# Minibinder edits against Piscirickettsia thioredoxin

The target is thioredoxin from Piscirickettsia.

Target sequence: METLLCLTNENFDQTVEDNELTVVEFHADWCEPCRSFDKVFVEVAKEHADVVFAKIDTEKEVELAREFHVRSIPRLMIFKKNVVVADQTGELPFDVVNDLIKQAKSLDMSDIHQHMAKQFLS

Starting minibinder sequence: NYISFYRLFILQVSSEEAEEILSILSETLRELGGELLSSSEEESSKKIVKEVLFRFEGREILIVVTKYKDGTATVLIIIRFERKRKHQ

Structure prediction before any mutation:
Amino acid sequence: METLLCLTNENFDQTVEDNELTVVEFHADWCEPCRSFDKVFVEVAKEHADVVFAKIDTEKEVELAREFHVRSIPRLMIFKKNVVVADQTGELPFDVVNDLIKQAKSLDMSDIHQHMAKQFLS
Amino acid sequence: NYISFYRLFILQVSSEEAEEILSILSETLRELGGELLSSSEEESSKKIVKEVLFRFEGREILIVVTKYKDGTATVLIIIRFERKRKHQ
Repeated sequence: METLLCLTNENFDQTVEDNELTVVEFHADWCEPCRSFDKVFVEVAKEHADVVFAKIDTEKEVELAREFHVRSIPRLMIFKKNVVVADQTGELPFDVVNDLIKQAKSLDMSDIHQHMAKQFLS
Repeated sequence: NYISFYRLFILQVSSEEAEEILSILSETLRELGGELLSSSEEESSKKIVKEVLFRFEGREILIVVTKYKDGTATVLIIIRFERKRKHQ
């Protein structure tokens, strides 16, 4: 079962924290390439029922777009908890998005978490 | 209250390329006003690990270079920033 969420400044943090993987599209209603990419986004979501798929409207969520330095849309980010592990601009074909998600799932975060704990906690 | 977010970059390169990347990034960050917070180097029988931590424009940037005996290396860049947590 795919789930498409609308993320806002209010529910973004909780959504990312509560899920192992969250795939986010930054978009806007006026953006024709975004509408084309939405079709790919929905089809990929069907293949990954265990992953949260969500969208951020950059016209409404100006602060989120700014904080993540989104300057052009569509923009795809994959969050593994609070870590952005993939970040791509533009329309992407199905196979590219699907491969990015598979790579995110297989990424071993153990060494990365060790470095984070060592350096950012001191 | 605040919540941390991170950006992760991983590069597989040669040991020479890894040293160039570390040098260029470190020099550029210093020139742009970044503050060096720590650096370290550890060597074992199989690898050398160098770590450099900067603060730059409200973010922390960790660069980890791992060089292996066969001449290959990994460059790991982790950028940390914080958002103020929004309580509903």

All structures and binding effects described here are computed predictions rather than measurements.

## 1. E51F, R59Y, R85K

This mutant combines binder edits E51F, R59Y and R85K, and is predicted to be neutral. On strand 3, E51 hydrogen-bonds to target H115 and Q119 and forms a salt bridge with K118, whereas phenylalanine only packs against Q119. Y59 keeps a hydrogen bond to target H69 and adds packing there, but loses the bond to the E67 backbone. K85 gives up a salt bridge with target E17. These polar contacts may be dispensable, or the new packing may offset them. The starting design remains the best design so far.

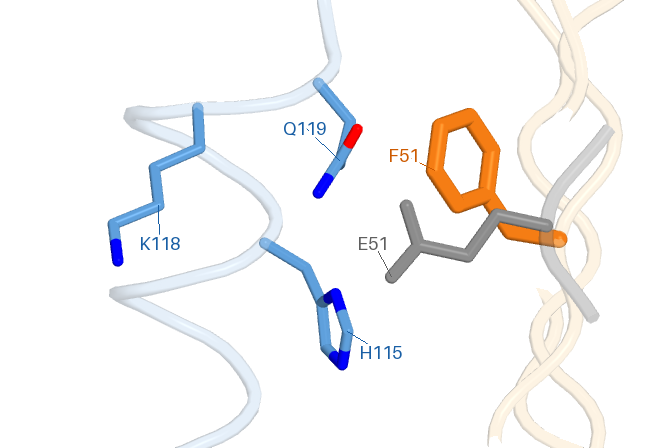
E51F beside target H115, K118 and Q119, with the old side chain in gray, the new one in orange and target residues in blue. Dashes in these pictures mark polar contacts in a single prediction; the text follows the consensus of the predictions, so the two can differ.

## 2. F5W, R83V, K86Y

With F5W, R83V and K86Y, predicted affinity is much lower. Binder F5, on strand 1, sits against a largely hydrophobic patch that includes target F12, V16, F68 and F79. Tryptophan keeps these contacts but loses D13. V83 cannot make arginine's hydrogen bond to target N9 or its salt bridges with D13 and E67, although binder R85 shifts to those acids. Y86 finds no lasting contact. Crowding at position 5 and lost charge at 83 are both plausible causes.

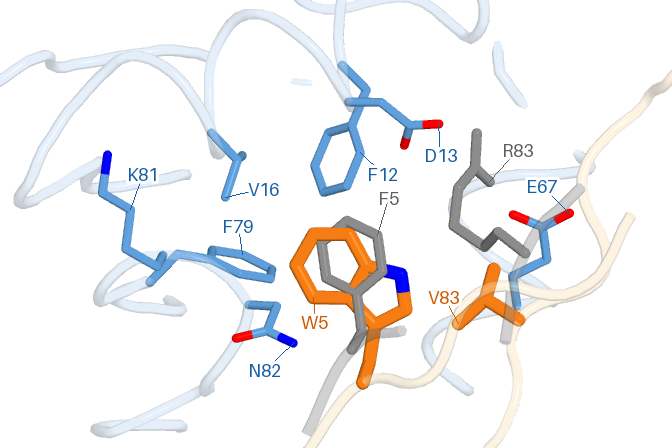
F5W and R83V among target F12, D13, V16, E67, F79 and N82.

## 3. S4K, Y6F, I78F

Computed binding goes down sharply for S4K, Y6F and I78F together. K4 preserves the backbone hydrogen bond to target N82. F6 still pairs its backbone with the target, but without the hydroxyl it stops packing against N82. On strand 5, the larger F78 adds target I112 and H115 to its contacts with M116 and F120, while binder L76 loses I112. The extra bulk may disturb the fit, though no edit is isolated here.

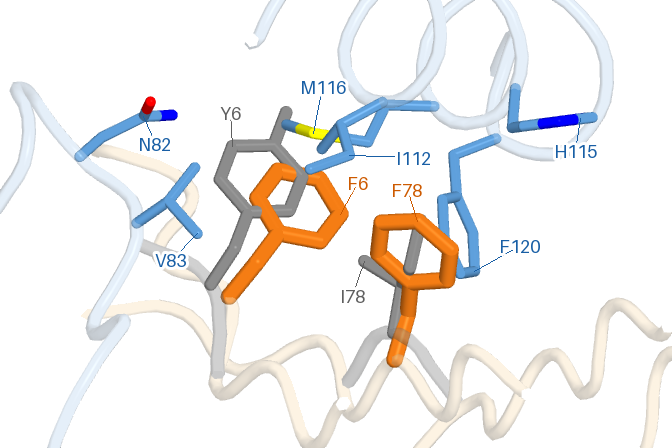
Y6F and I78F with target N82, V83, I112, H115, M116 and F120.

## 4. Y6M

Y6M alone makes the binder far less likely to bind, by the model. Y6 pairs with the backbone of target N82 and V84, and its side chain touches N82, V83, M116 and F120. Methionine preserves the pairing but loses the packing on N82 and F120, and binder L62 also loses F120. This suggests that the broad tyrosine ring links the target's strand to its C-terminal segment in a way a flexible chain cannot.

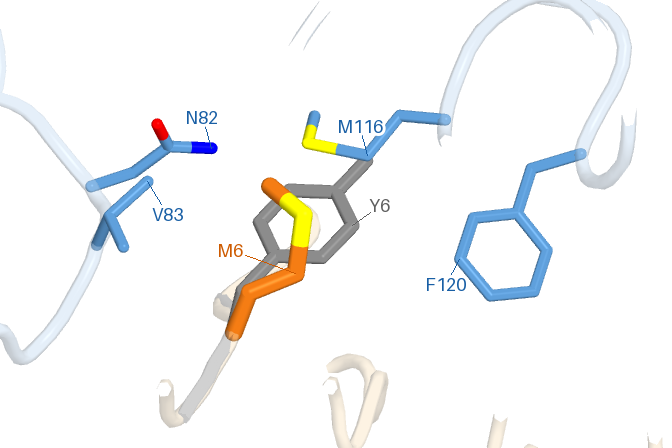
Y6M next to target N82, V83, M116 and F120.

## 5. R7H

The single edit R7H is predicted to be beneficial. On strand 1, arginine forms a salt bridge with target D87 and a hydrogen bond to the F68 backbone, but it also lies near the positively charged target R75. Histidine gives up those bonds, hydrogen-bonds to D87 instead, and packs against M77 as well as V84. A compact, mostly uncharged ring probably relieves the repulsion while still offering D87 a partner. This mutant becomes the best design so far.

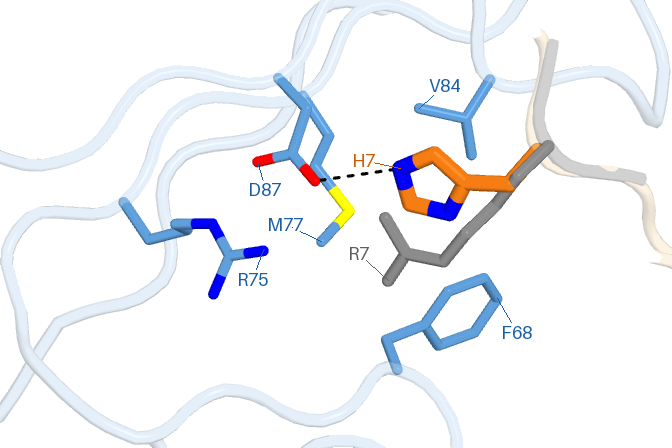
R7H amid target F68, R75, M77, V84 and D87.

## 6. Y6A, L53V, L62E

Predicted affinity is lower with Y6A, L53V and L62E. A6 keeps the backbone pairing but no longer packs against target N82 or F120, and the shorter V53 loses F120 too. On strand 4, E62 exchanges packing on target Q119 and F120 for a hydrogen bond to H115 and a salt bridge with K118. Every edit removes nonpolar cover from F120, a likely cost. The contacts do not explain why the drop is milder than for Y6M.

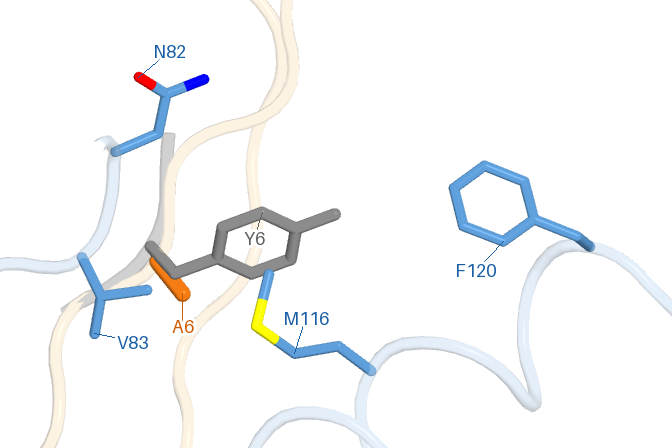
Y6A facing target N82, V83, M116 and F120.

## 7. L53E, R59K, Q88K

The combination of L53E, R59K and Q88K is predicted to be strongly deleterious. Binder L53 packs against target F120, whereas glutamate only grazes it. K59 retains a hydrogen bond to target H69 but loses the packing there and the bond to the E67 backbone. K88 gains a contact with target E10. Since the first mutant tolerates losing that E67 bond, a charge beside F120 is the likelier problem, though this is untested alone.

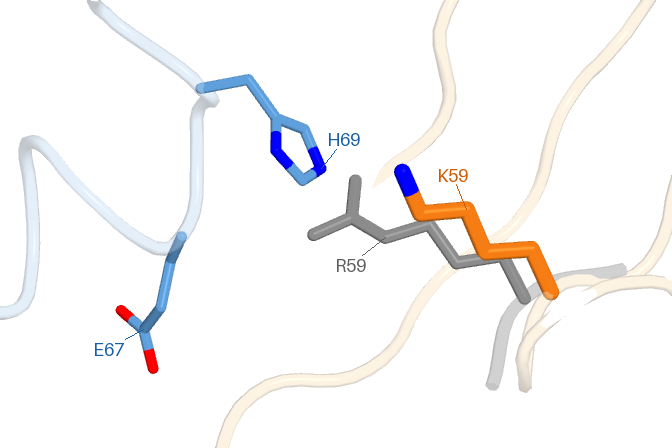
R59K near target E67 and H69.

## 8. E60Q

E60Q leaves computed binding about the same. On strand 4, glutamate packs only against target F120. The uncharged glutamine also packs against L121 and hydrogen-bonds to its backbone, and binder L37, L53 and R80 pick up L121 as well. Meanwhile, binder E51 loses its salt bridge with target K118, which may cancel the gain. The edit is not kept.

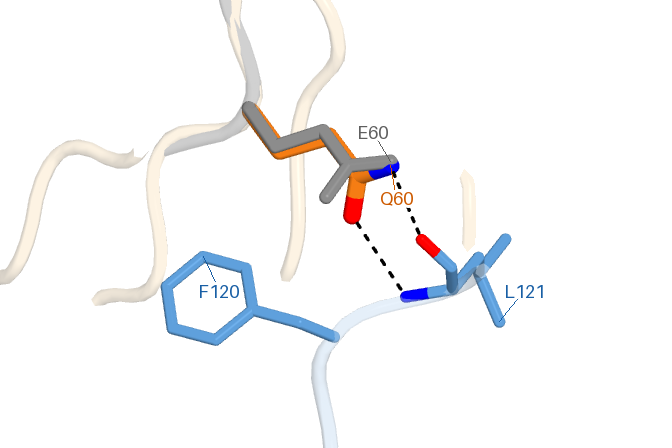
E60Q alongside target F120 and L121.

## 9. S38K

For S38K, predicted affinity is essentially unchanged. On strand 2, serine only brushes target Q119, and the longer lysine makes similarly marginal contact with K118 and Q119. Neither side chain engages the target firmly here, which fits the outcome. The R7H mutant is still the best design so far.

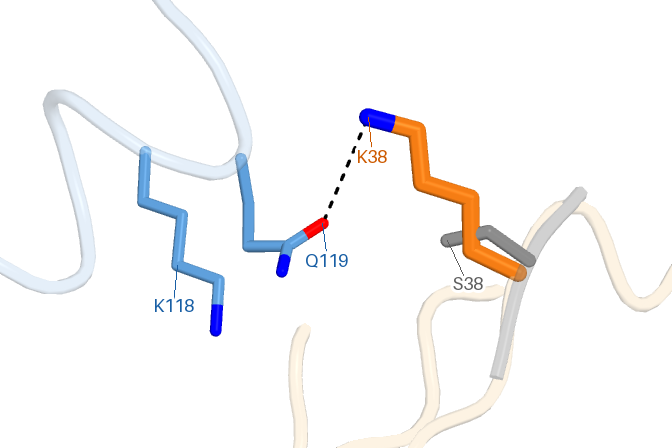
S38K near target K118 and Q119.

## 10. Y6M, E42Q, L76W

A mutant carrying Y6M, E42Q and L76W is much less likely to bind, by the model. M6 again loses packing on target N82 and F120, and Q42 cannot keep glutamate's salt bridge with target K118. W76 packs against target D111, I112 and H115, where leucine makes little contact, but binder L62 loses H115. Y6M alone causes a large predicted drop and could account for this one, so the other edits are hard to judge.

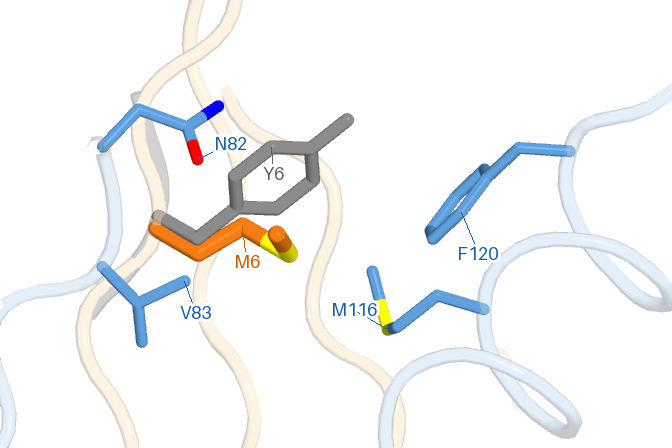
Y6M with target N82, V83, M116 and F120.

## 11. I10F, L62A, H87L

Computed binding goes down with I10F, L62A and H87L. Binder L62 lies across target H115, Q119 and F120, while alanine reaches only F120. F10 loses isoleucine's faint contact with target L107 and I112, and L87, in a loop, just grazes target E10. The clearest loss is at position 62, suggesting that the target's last helix needs a longer side chain to cover it.

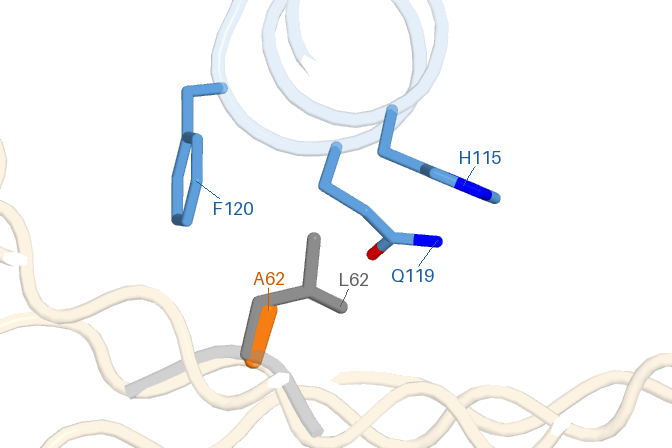
L62A opposite target H115, Q119 and F120.

## 12. L62T, F81P, Q88A

Together, L62T, F81P and Q88A give much lower predicted affinity. The model cannot place this mutant reliably, so its new contacts are unknown. Beforehand, L62 packs against target H115, Q119 and F120, F81 against E67 and F68, and Q88 has no stable partner. Threonine shortens one nonpolar contact, while proline removes an aromatic ring and a backbone hydrogen-bond donor from strand 5. Damage to the binder's sheet is a possible cause.

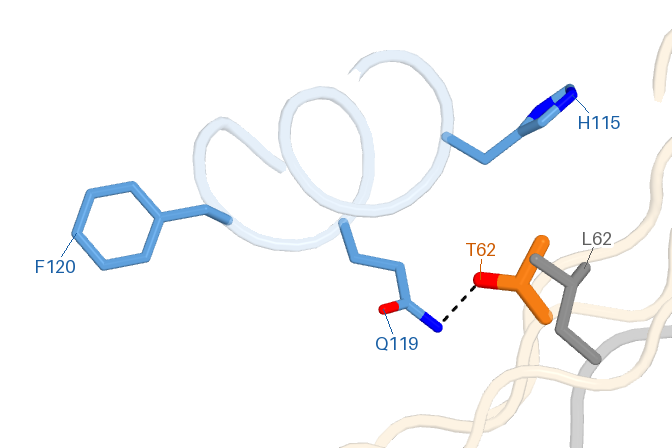
L62T with target H115, Q119 and F120.

## 13. I78K

By itself, I78K is predicted to be highly deleterious. Lysine touches target M116 and F120 just as isoleucine does, but brings a positive charge to this hydrophobic surface with no salt bridge to compensate. Binder L53 also loses target F120, and E51 loses K118. The likely cost is partial burial of the charge, along with disturbed packing nearby.

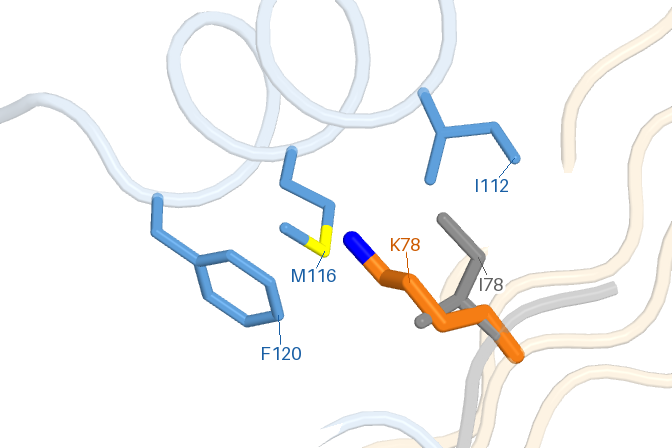
I78K against target I112, M116 and F120.

## 14. F5S, L62Y, R83E

With F5S, L62Y and R83E, computed binding falls steeply. No dependable bound structure emerges, so only the old contacts offer clues. Serine removes the ring that meets target F12, V16, F68 and F79. Glutamate puts a negative charge where arginine pairs with target D13 and E67, and tyrosine adds bulk beside H115, Q119 and F120. Any of these could contribute.

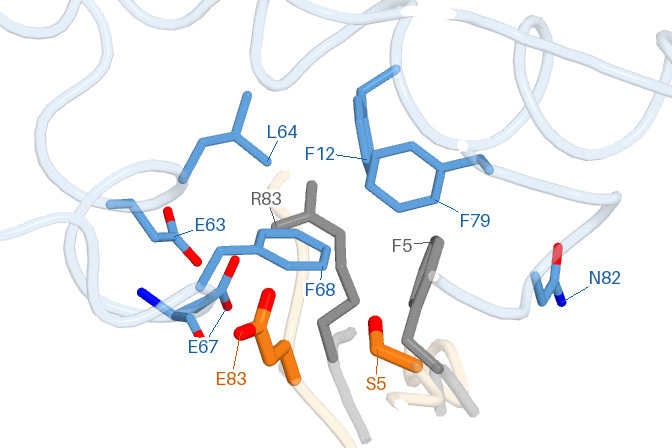
R83E and F5S, with the mutant laid onto the earlier design's pose, near target F12, E63, L64, E67, F68 and F79.

## 15. F5L, L76Y, R83Y

The edits F5L, L76Y and R83Y make binding less likely, by the model. L5 keeps target F68 and N82 but falls short of F12, D13, V16 and F79. Y83 hydrogen-bonds to the target E67 backbone, losing arginine's salt bridges and its bond to N9. Y76 gains a hydrogen bond to target D111 and packs against I112 and H115. These gains apparently fail to make up for a less filled hydrophobic patch and the missing charge pairs.

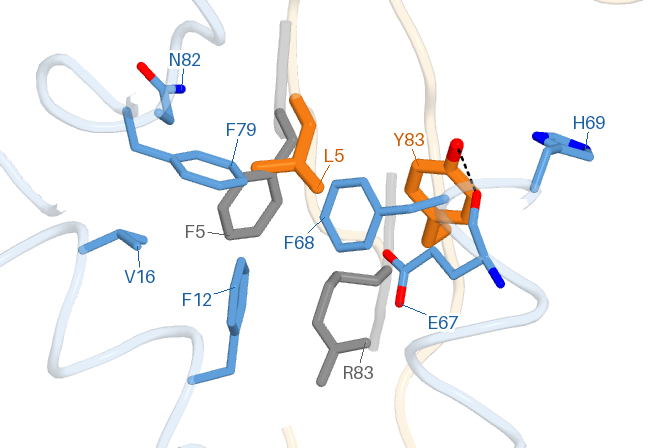
F5L and R83Y among target F12, V16, E67, F68, H69 and F79.

## 16. Q12N

Q12N is predicted to be neutral. This position on binder strand 1 has no persistent target contact as either glutamine or asparagine, so shortening the amide side chain has little to disturb. The best design so far still carries only R7H.

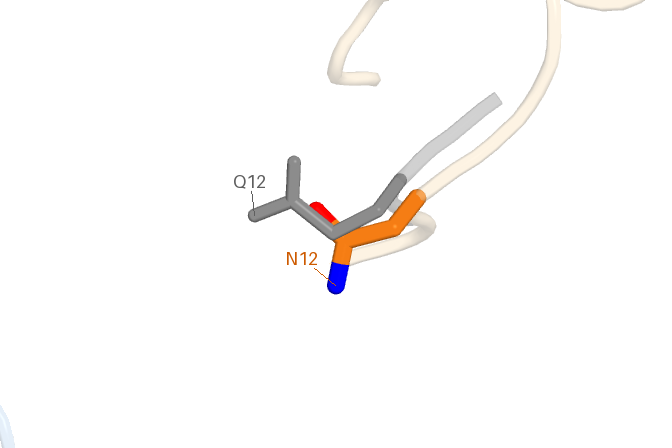
Q12N, with no target residue close enough to be drawn.

## 17. S38K, E60Q, H87N

Predicted affinity is higher when S38K, E60Q and H87N are combined. K38 now hydrogen-bonds to the side chain and backbone of target Q119 and packs against L121. Q60 keeps F120, adds L121 and bonds to its backbone, with binder L37 and L53 also reaching L121. Position 87 has no steady contact before or after.

S38K and E60Q are each predicted to be neutral alone, so they may cooperate, with Q60 holding the target's tail where K38 can engage it. A contribution from H87N cannot be excluded. All three edits join R7H in the best design so far.

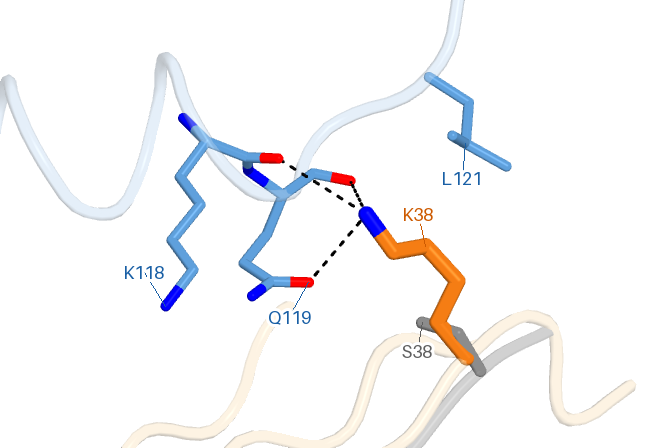
S38K beside target K118, Q119 and L121.

## 18. H7R, K38S, Q60E

The reversions H7R, K38S and Q60E send computed binding sharply down. R7 regains its salt bridge with target D87, but loses M77 and again lies near R75. S38 and E60 give up the hydrogen bonds to target Q119 and L121, and the packing around L121 disappears. N87 is still present, so it is evidently not enough to sustain the predicted gains.

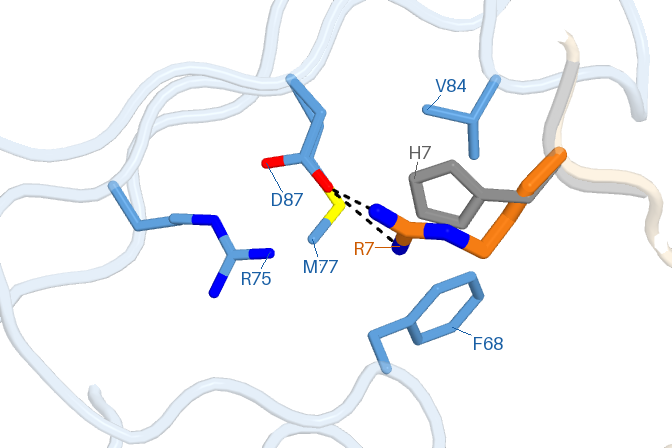
H7R among target F68, R75, M77, V84 and D87.

## 19. Q60K

With Q60K, the binder is less likely to bind, by the model. Lysine retains target F120 but loses the packing and backbone hydrogen bond at L121. Binder L37 also loses L121, and K38 loses its bond to the target Q119 backbone. Glutamate likewise misses L121, suggesting that the neutral amide suits this site better than either charge and helps support K38. The edit is not kept.

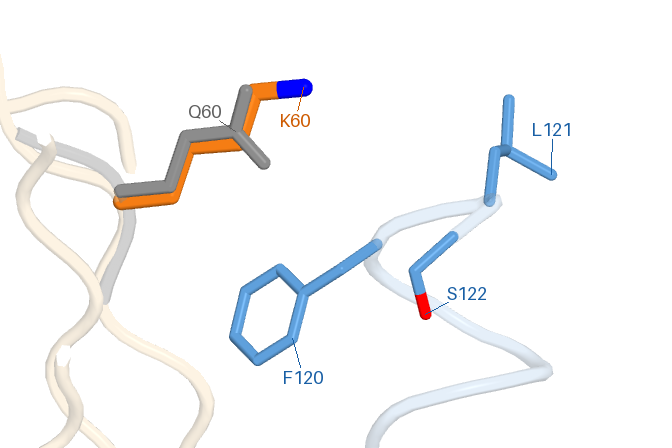
Q60K next to target F120, L121 and S122.

## Final design and target preferences

The overall best is mutant 17, carrying R7H, S38K, E60Q and H87N. Its predicted affinity is higher than the starting design's, and its interface is modelled with confidence.

Final sequence: NYISFYHLFILQVSSEEAEEILSILSETLRELGGELLKSSEEESSKKIVKEVLFRFEGRQILIVVTKYKDGTATVLIIIRFERKRKNQ

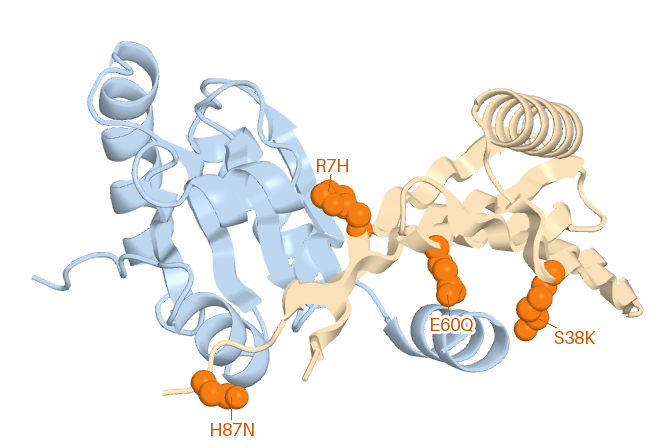
The final complex, with the target in pale blue, the binder in pale orange and side chains that differ from the start as orange spheres.

The predictions favor a binder whose first strand pairs with the backbone of target N82 and V84. On that strand, they favor tyrosine at position 6 to reach target F120, and histidine at 7 to meet M77 and D87 without a full positive charge near R75. Phenylalanine at 5 appears to suit the patch around target F12, V16, F68 and F79, and arginine at 83 the acidic D13 and E67, although both are edited only in combinations.

Around target H115, M116 and F120, the predictions favor medium-sized hydrophobic side chains, as in binder L53, L62 and I78. The evidence is most direct at 78. Binder K38 and Q60, taken together, extend the modelled interface along target Q119 and L121, while positions 12 and 51 appear more tolerant.

The predictions argue against losing the tyrosine ring at binder position 6, placing charge against target M116 and F120, or shrinking the side chains that cover the hydrophobic patches. Added contacts from bulkier residues do not by themselves signal better predicted binding.